Nanobody edits at a helix and strand surface of an Mrr domain protein

The binder covered a surface of the target, a restriction endonuclease type IV Mrr domain-containing protein, where helices and strands form a hydrophobic patch bordered by charged and polar residues. Every structure and outcome described here was computed, and none rests on a binding measurement.

Target sequence: MTGYEFEHFLKTLFGKMGYRVEHTKLSGDQGADLIISKLGEKIVVQAKRQSAKINNKAIQQAVAAVKHYGADRGMVVTNSQFTRSAVELANSNNIELLNRSELQKLIGKYF

Starting nanobody sequence: DVQLQASGGGSVQAGGSLRLSCVASQNVKGFHGRGWYRQVPGSQRERVALIRTFYTTEAGSVEGRFTISRDNAKNSIYLQMNNLKPEDSAVYYCRASYSSDYWGQGTQVTVSS

Computed backbone of the complex, before any changes:
Amino acid sequence: MTGYEFEHFLKTLFGKMGYRVEHTKLSGDQGADLIISKLGEKIVVQAKRQSAKINNKAIQQAVAAVKHYGADRGMVVTNSQFTRSAVELANSNNIELLNRSELQKLIGKYF
Amino acid sequence: DVQLQASGGGSVQAGGSLRLSCVASQNVKGFHGRGWYRQVPGSQRERVALIRTFYTTEAGSVEGRFTISRDNAKNSIYLQMNNLKPEDSAVYYCRASYSSDYWGQGTQVTVSS
């Protein structure tokens, strides 16, 4: 599964959850791949499909995307794990993280 | 600007139950389910339960006894606390992140043995 296919899969998943989902114009370059919204909340989502753990760069991208898109908050979703430093940075910056196991639980619930 | 009003604390015997409520003053963009924290004097505020975007979590020390929930129509989040223990005694704070971090004023929970 490519990163593009992963983003499309997440779009379908979030749609099943009742979110309005939009792709960003510049995937990866603006620090967000998707913008999801529900009940007046706007969330930017950075989608990371890779085998290696997600580091601080993804968190920094999400923080920047929140500002760029005027979102209420940010999220990083991965099929992998996060480094300890990424978790700490996300906590400090109010970025929500979803790792492989959390994502798998959502998939099981909605597919 | 959003204000959070916490309520439902009180005194209860061990084994008892309490339900905490946290009501937002306005703005139906809603709570995004940050959660409940608690603090004993002289200690850091600790996370008790969170409403994550897609699911809820509870701290291990309260797992199976506390349940967090929300009612978006009432701009509220709740903490149902069952089988209370003396070590659960603390000031409980609700928190929400919307455009900024917002904290309730706290509600005291006291569990006697």

Residues are numbered sequentially along each chain, without an antibody numbering scheme. At the start, binder F54 in CDR2 lay against the hydrophobic patch, made of target F14, M17, Y19, I36, M75, L98 and L106. Binder R52, T53 and Y55 made polar contacts among target R73, E96, L97 and E102, while H32 in CDR1 rested on target R73. Each mutant was made from, and compared with, the current lead, initially this design.

The H32R/Y55H mutant underperformed the starting design in silico. Binder H32 had rested on target R73, and Y55 had hydrogen-bonded to target E102. The mutant could not be placed reliably, so its contacts were unknown. An arginine beside target R73 might be repelled, but neither edit was tested alone.

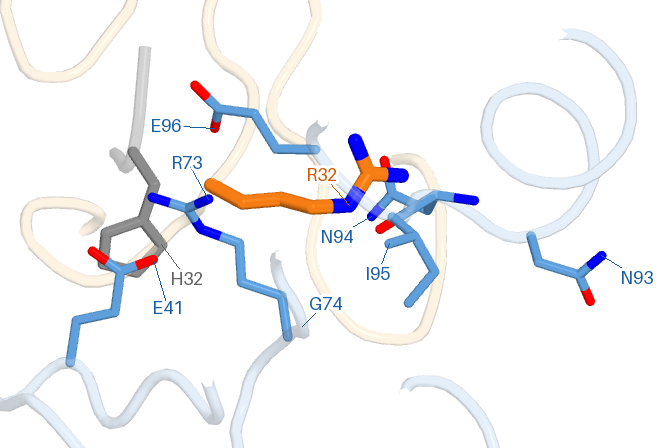
H32R near target R73, N94 and E96, with the mutant overlaid on the earlier design; old side chains are gray, new ones orange and target residues blue. The close-ups each come from a single predicted structure, whose polar contacts are dashed; the text follows the consensus of the predictions, so the two can differ.

T53R/F54I, in CDR2, underperformed by a wide margin. Binder T53 had hydrogen-bonded to target R73 and E96, and F54 had covered the hydrophobic patch. Again no dependable binding arrangement emerged. A long cation may fit poorly where a small hydroxyl sat, and isoleucine lacks the reach of a phenyl ring; either could have contributed.

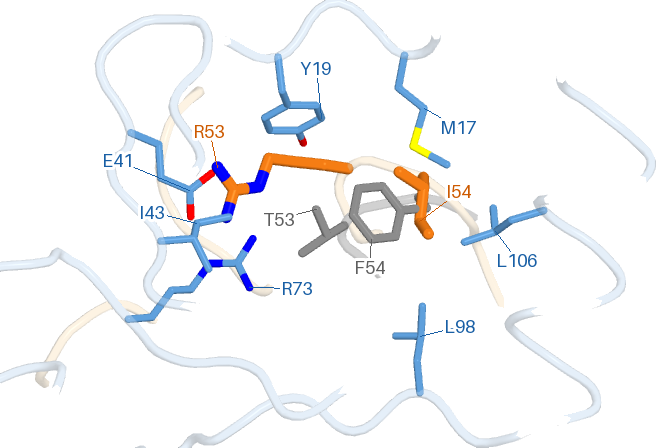
T53R/F54I near target M17, Y19, R73 and L106, with the mutant overlaid on the earlier design.

With T57H/D101L, the nanobody outperformed the starting design in silico and became the current lead. Neither position, in CDR2 and CDR3 respectively, touched the target consistently before or after. Elsewhere, the backbone of binder G30 gained a hydrogen bond to target E41, and binder R34 no longer sat close to the like-charged target R73. Any benefit was therefore probably indirect.

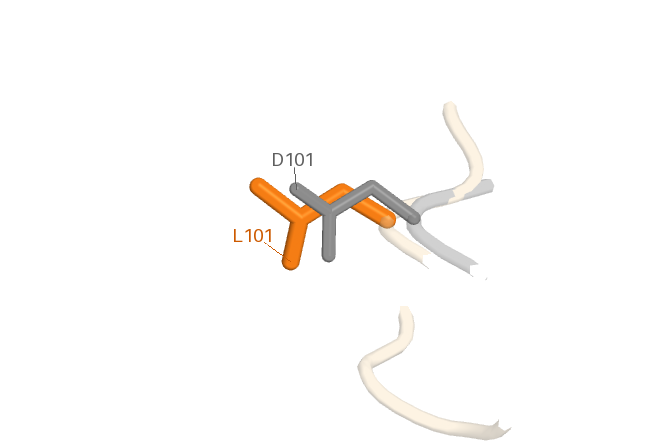
D101L, with the earlier binder overlaid on the new model and no target residue near enough to draw.

The triple mutant H32P/R52K/Y98K underperformed the current lead. Proline gave up the packing of binder H32 against target R73, N94 and E96. Binder K52 merely leaned on target E96, whereas arginine had formed salt bridges to E96 and E102 and a hydrogen bond to the L97 backbone. Binder K98 only grazed target N94, against which tyrosine had packed. The nanobody also shifted and lost its G30 hydrogen bond, so no single edit could be blamed.

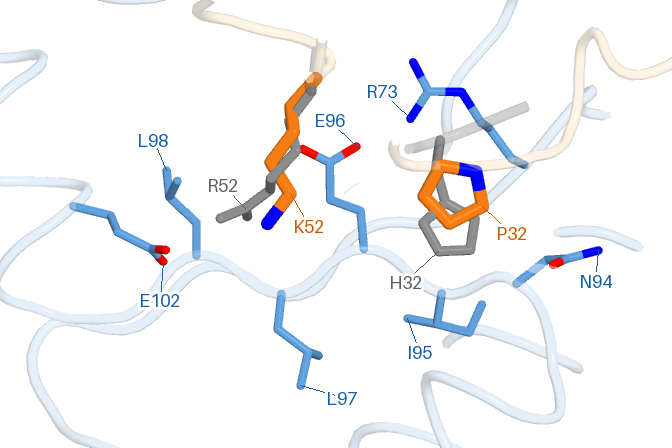
H32P and R52K beside target R73, N94, E96, L97 and E102.

H32P/F54L underperformed heavily in silico. It replaced both the histidine lying on target R73, N94 and E96 and the phenyl ring on the hydrophobic patch. The prediction gave no trustworthy placement, perhaps because two anchoring points had been altered at once.

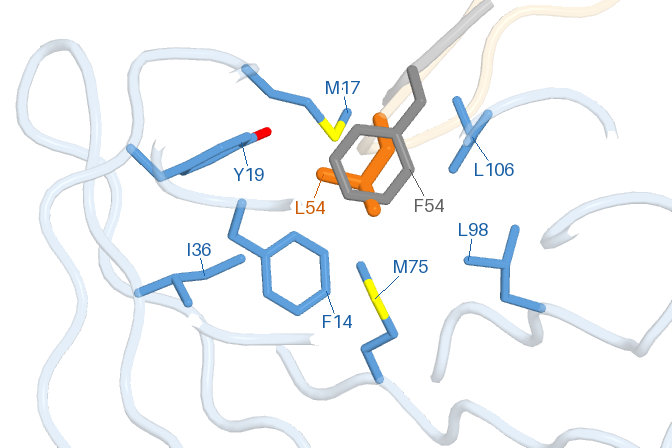
F54L amid target F14, M17, Y19, M75, L98 and L106.

The single CDR3 edit S99Y outperformed the current lead and was carried forward. Serine had only brushed target S92, whereas tyrosine packed against target N93 and N94 and its backbone hydrogen-bonded to N94. Binder H32 gained a hydrogen bond to N94 as well. A broad ring can lie against flat asparagine amides, which probably helped CDR3 settle on this polar edge.

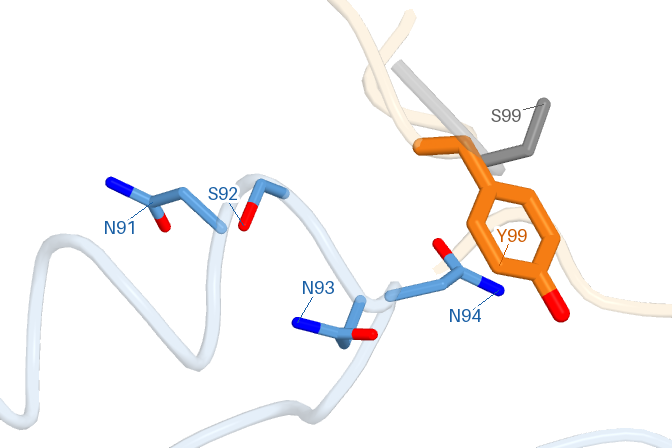
S99Y beside target N91, S92, N93 and N94.

Next door, Y98E strongly underperformed. Binder Y98 had made only glancing contact with target N94, and glutamate made no lasting contact. The larger change was at binder Y99, which lost its hold on target N93 and N94 and packed on N91 instead, while binder R52 gained packing on target E96. Y98 may thus have served mainly to support the shape of the loop.

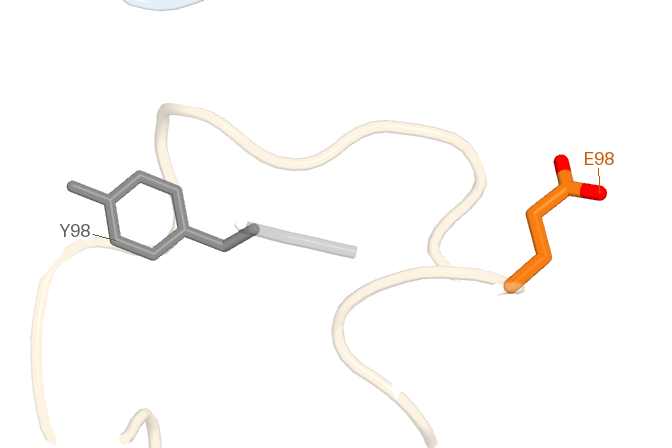
Y98E, with the earlier binder overlaid on the new model and no target residue within drawing range.

On its own, F54L underperformed in silico. Leucine kept contact with target F14, M17, Y19, M75 and L106 but did not reach L98. Hydrophobicity alone seemed insufficient, and the smaller side chain presumably filled the patch less completely.

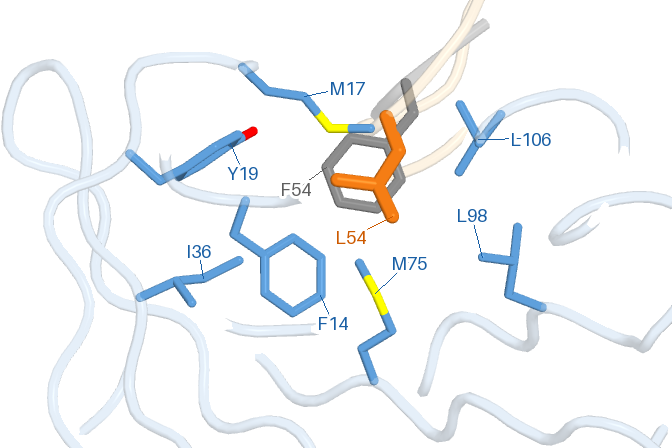
F54L against target F14, M17, Y19, M75, L98 and L106.

Y55L/E58Y/S100G outperformed the current lead and replaced it. Binder Y55 had packed on target E102, K105 and L106 and hydrogen-bonded to the E102 backbone; leucine kept only the packing on E102 and L106. Position 58 stayed clear of the target as either residue. In CDR3, G100 formed a backbone-to-backbone hydrogen bond with target N91 that serine had not made. Glycine's flexibility may have allowed this approach, although the gain belonged to the three edits together.

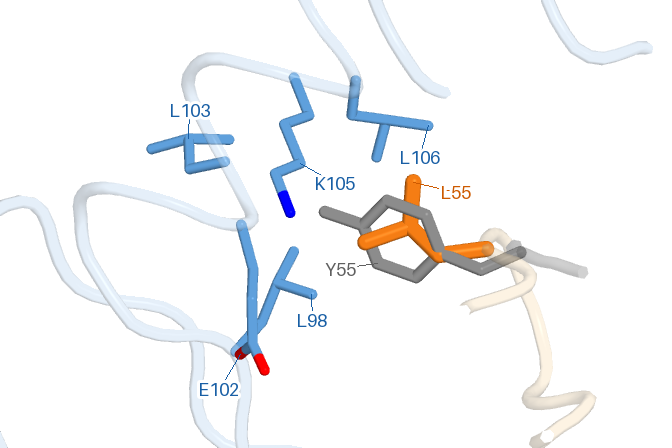
Y55L beside target E102, K105 and L106.

The mutant G30R/R52K/Y98K underperformed substantially. Binder R30 gave up glycine's backbone hydrogen bond to target N94 and reached target G40, E41 and D72, forming a salt bridge with D72. Meanwhile binder K29 lost contacts with G40 and D72, and H32 lost its hydrogen bond to N94. Binder K52 kept the bonds to target L97 and E102 but not the E96 salt bridge, H57 gained contact with E102, and K98 stayed marginal. The new arginine may simply have competed with K29 for the same partners.

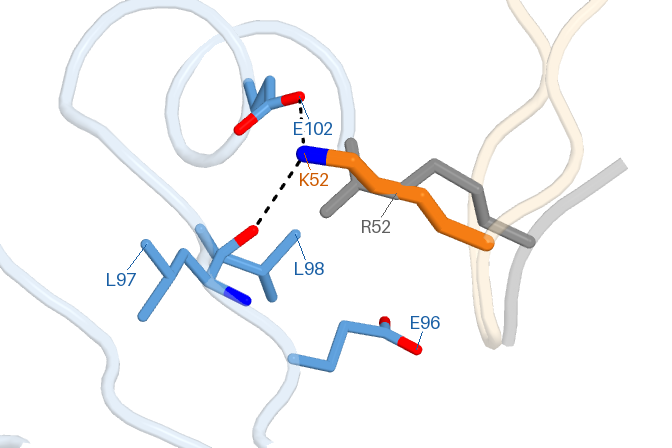
R52K beside target E96, L97, L98 and E102.

Applied to this later lead, H32P/F54L again underperformed by a large margin. Proline kept packing on target N94 and E96 but lost the R73 contact and the hydrogen bond to N94. Leucine touched the same residues as phenylalanine did in this comparison, so contacts did not reveal its share of the loss. Binder K29 also stopped packing on target D72, and Y99 lost its backbone bond to N94.

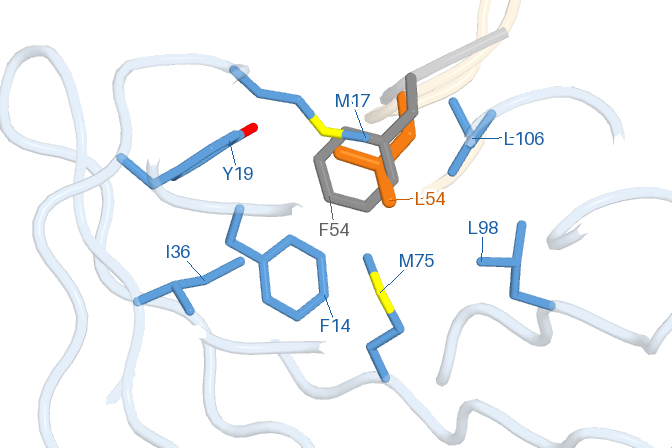
F54L among target F14, M17, Y19, M75 and L106.

H32P alone also underperformed, though less severely. The same histidine contacts with target R73 and N94 disappeared, along with the backbone bond from binder Y99 to N94. Proline cannot donate a hydrogen bond and constrains the backbone, which plausibly unsettled the contacts around N94. The milder result implied that F54L had added to the loss in the double mutant.

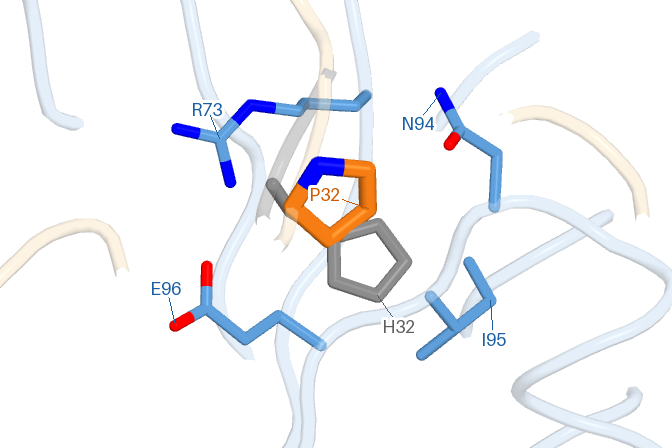
H32P beside target R73, N94, I95 and E96.

K29E/G30D/R52Q underperformed sharply in silico. Binder K29 had formed a salt bridge with target D72, G30 had bonded to N94 through its backbone, and R52 had paired with target E96 and E102. No credible complex was predicted for the mutant. Removing two positive charges and adding two negative ones probably suited these acidic sites poorly.

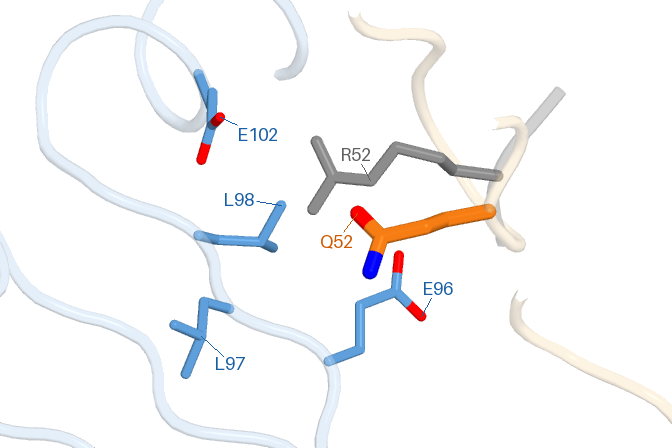
R52Q near target E96, L97, L98 and E102.

The pair R52K/L101Y outperformed the current lead and was retained. Lysine kept the salt bridge to target E102 and the hydrogen bond to the L97 backbone, and packed on E96 instead of pairing with it. Binder Y101 packed on target N91, which leucine had not reached, and binder H57 now touched and hydrogen-bonded to target E102. These added contacts may explain the gain, which could not be divided between the edits. Lysine was evidently tolerated here, despite appearing in two losing mutants.

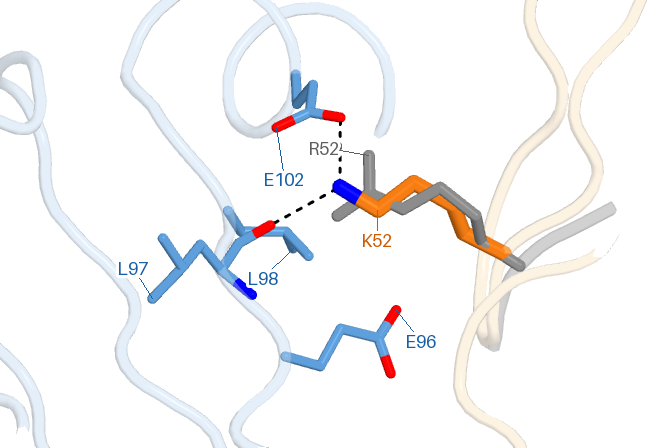
R52K alongside target E96, L97, L98 and E102.

F31W, in CDR1, performed on a par with the current lead and was not kept. Either ring only skimmed target R73, so the extra bulk apparently found little to engage. Binder Y98 gained packing on target N94, while Y99 lost its backbone bond to that residue.

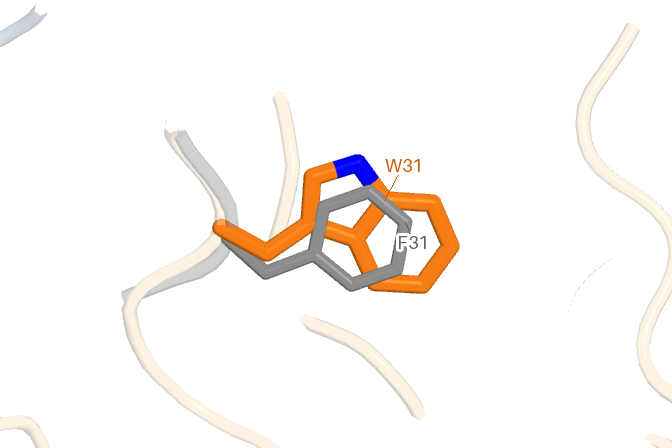
F31W, with no target residue close enough to be shown.

F31D/K52R/H57S underperformed in silico. Binder D31 lay only loosely near target E41 and R73. Arginine restored the salt bridge to target E96, and binder T53 gained packing on R73, but S57 lost histidine's contacts with target E102. The backbone of binder T56 also let go of target K105. The regained salt bridge did not offset the other changes, among which the loss of H57 was a plausible cost.

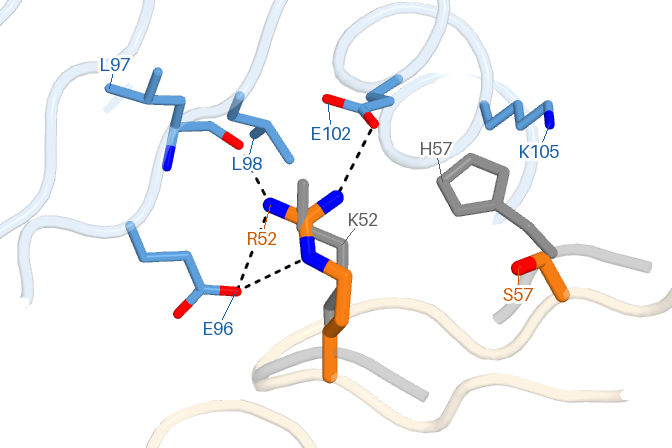
K52R and H57S near target E96, L97, E102 and K105.

F54Y underperformed the current lead by a wide margin. Tyrosine kept contact with target M17, M75 and L106 and gained E96, but lost F14, Y19 and L98. The added hydroxyl was probably hard to accommodate in the hydrophobic patch and displaced the ring.

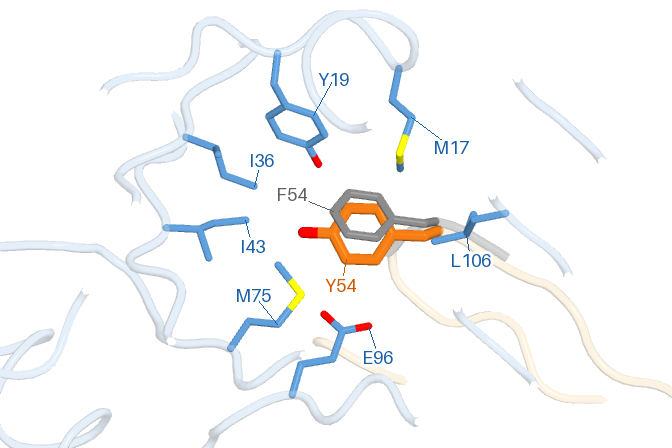
F54Y near target M17, Y19, M75, E96 and L106.

The best design overall was the lead that emerged from R52K/L101Y. It differed from the start by R52K/Y55L/T57H/E58Y/S99Y/S100G/D101Y, outperformed it greatly in silico, and had a confidently predicted interface.

Final nanobody sequence: DVQLQASGGGSVQAGGSLRLSCVASQNVKGFHGRGWYRQVPGSQRERVALIKTFLTHYAGSVEGRFTISRDNAKNSIYLQMNNLKPEDSAVYYCRASYYGYYWGQGTQVTVSS

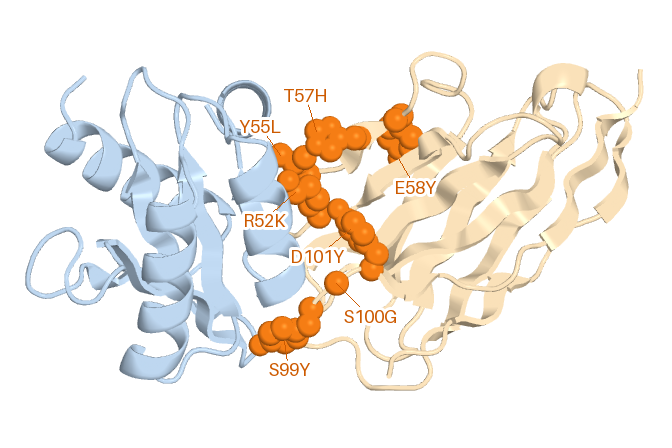
The whole final complex, with the target pale blue, the binder pale orange and side chains that differ from the start as orange spheres.

The predictions favored phenylalanine at binder position 54 on the target's hydrophobic patch, over both the smaller leucine and the more polar tyrosine. Around it, the favored design placed a cation at 52 and histidine at 57 toward target E102, threonine at 53 toward target R73 and E96, and leucine at 55 against target L106. In CDR1, it had lysine at 29 facing target D72, glycine at 30, and histidine at 32 between target R73, N94 and E96. In CDR3, the predictions favored tyrosine at 99 on target N93 and N94, with G100 and Y101 reaching target N91, though those two were introduced only alongside other edits. They argued against proline at 32 and glutamate at 98 and, less directly, against arginine at 30 or 53 and the loss of positive charge opposite the target's acidic residues.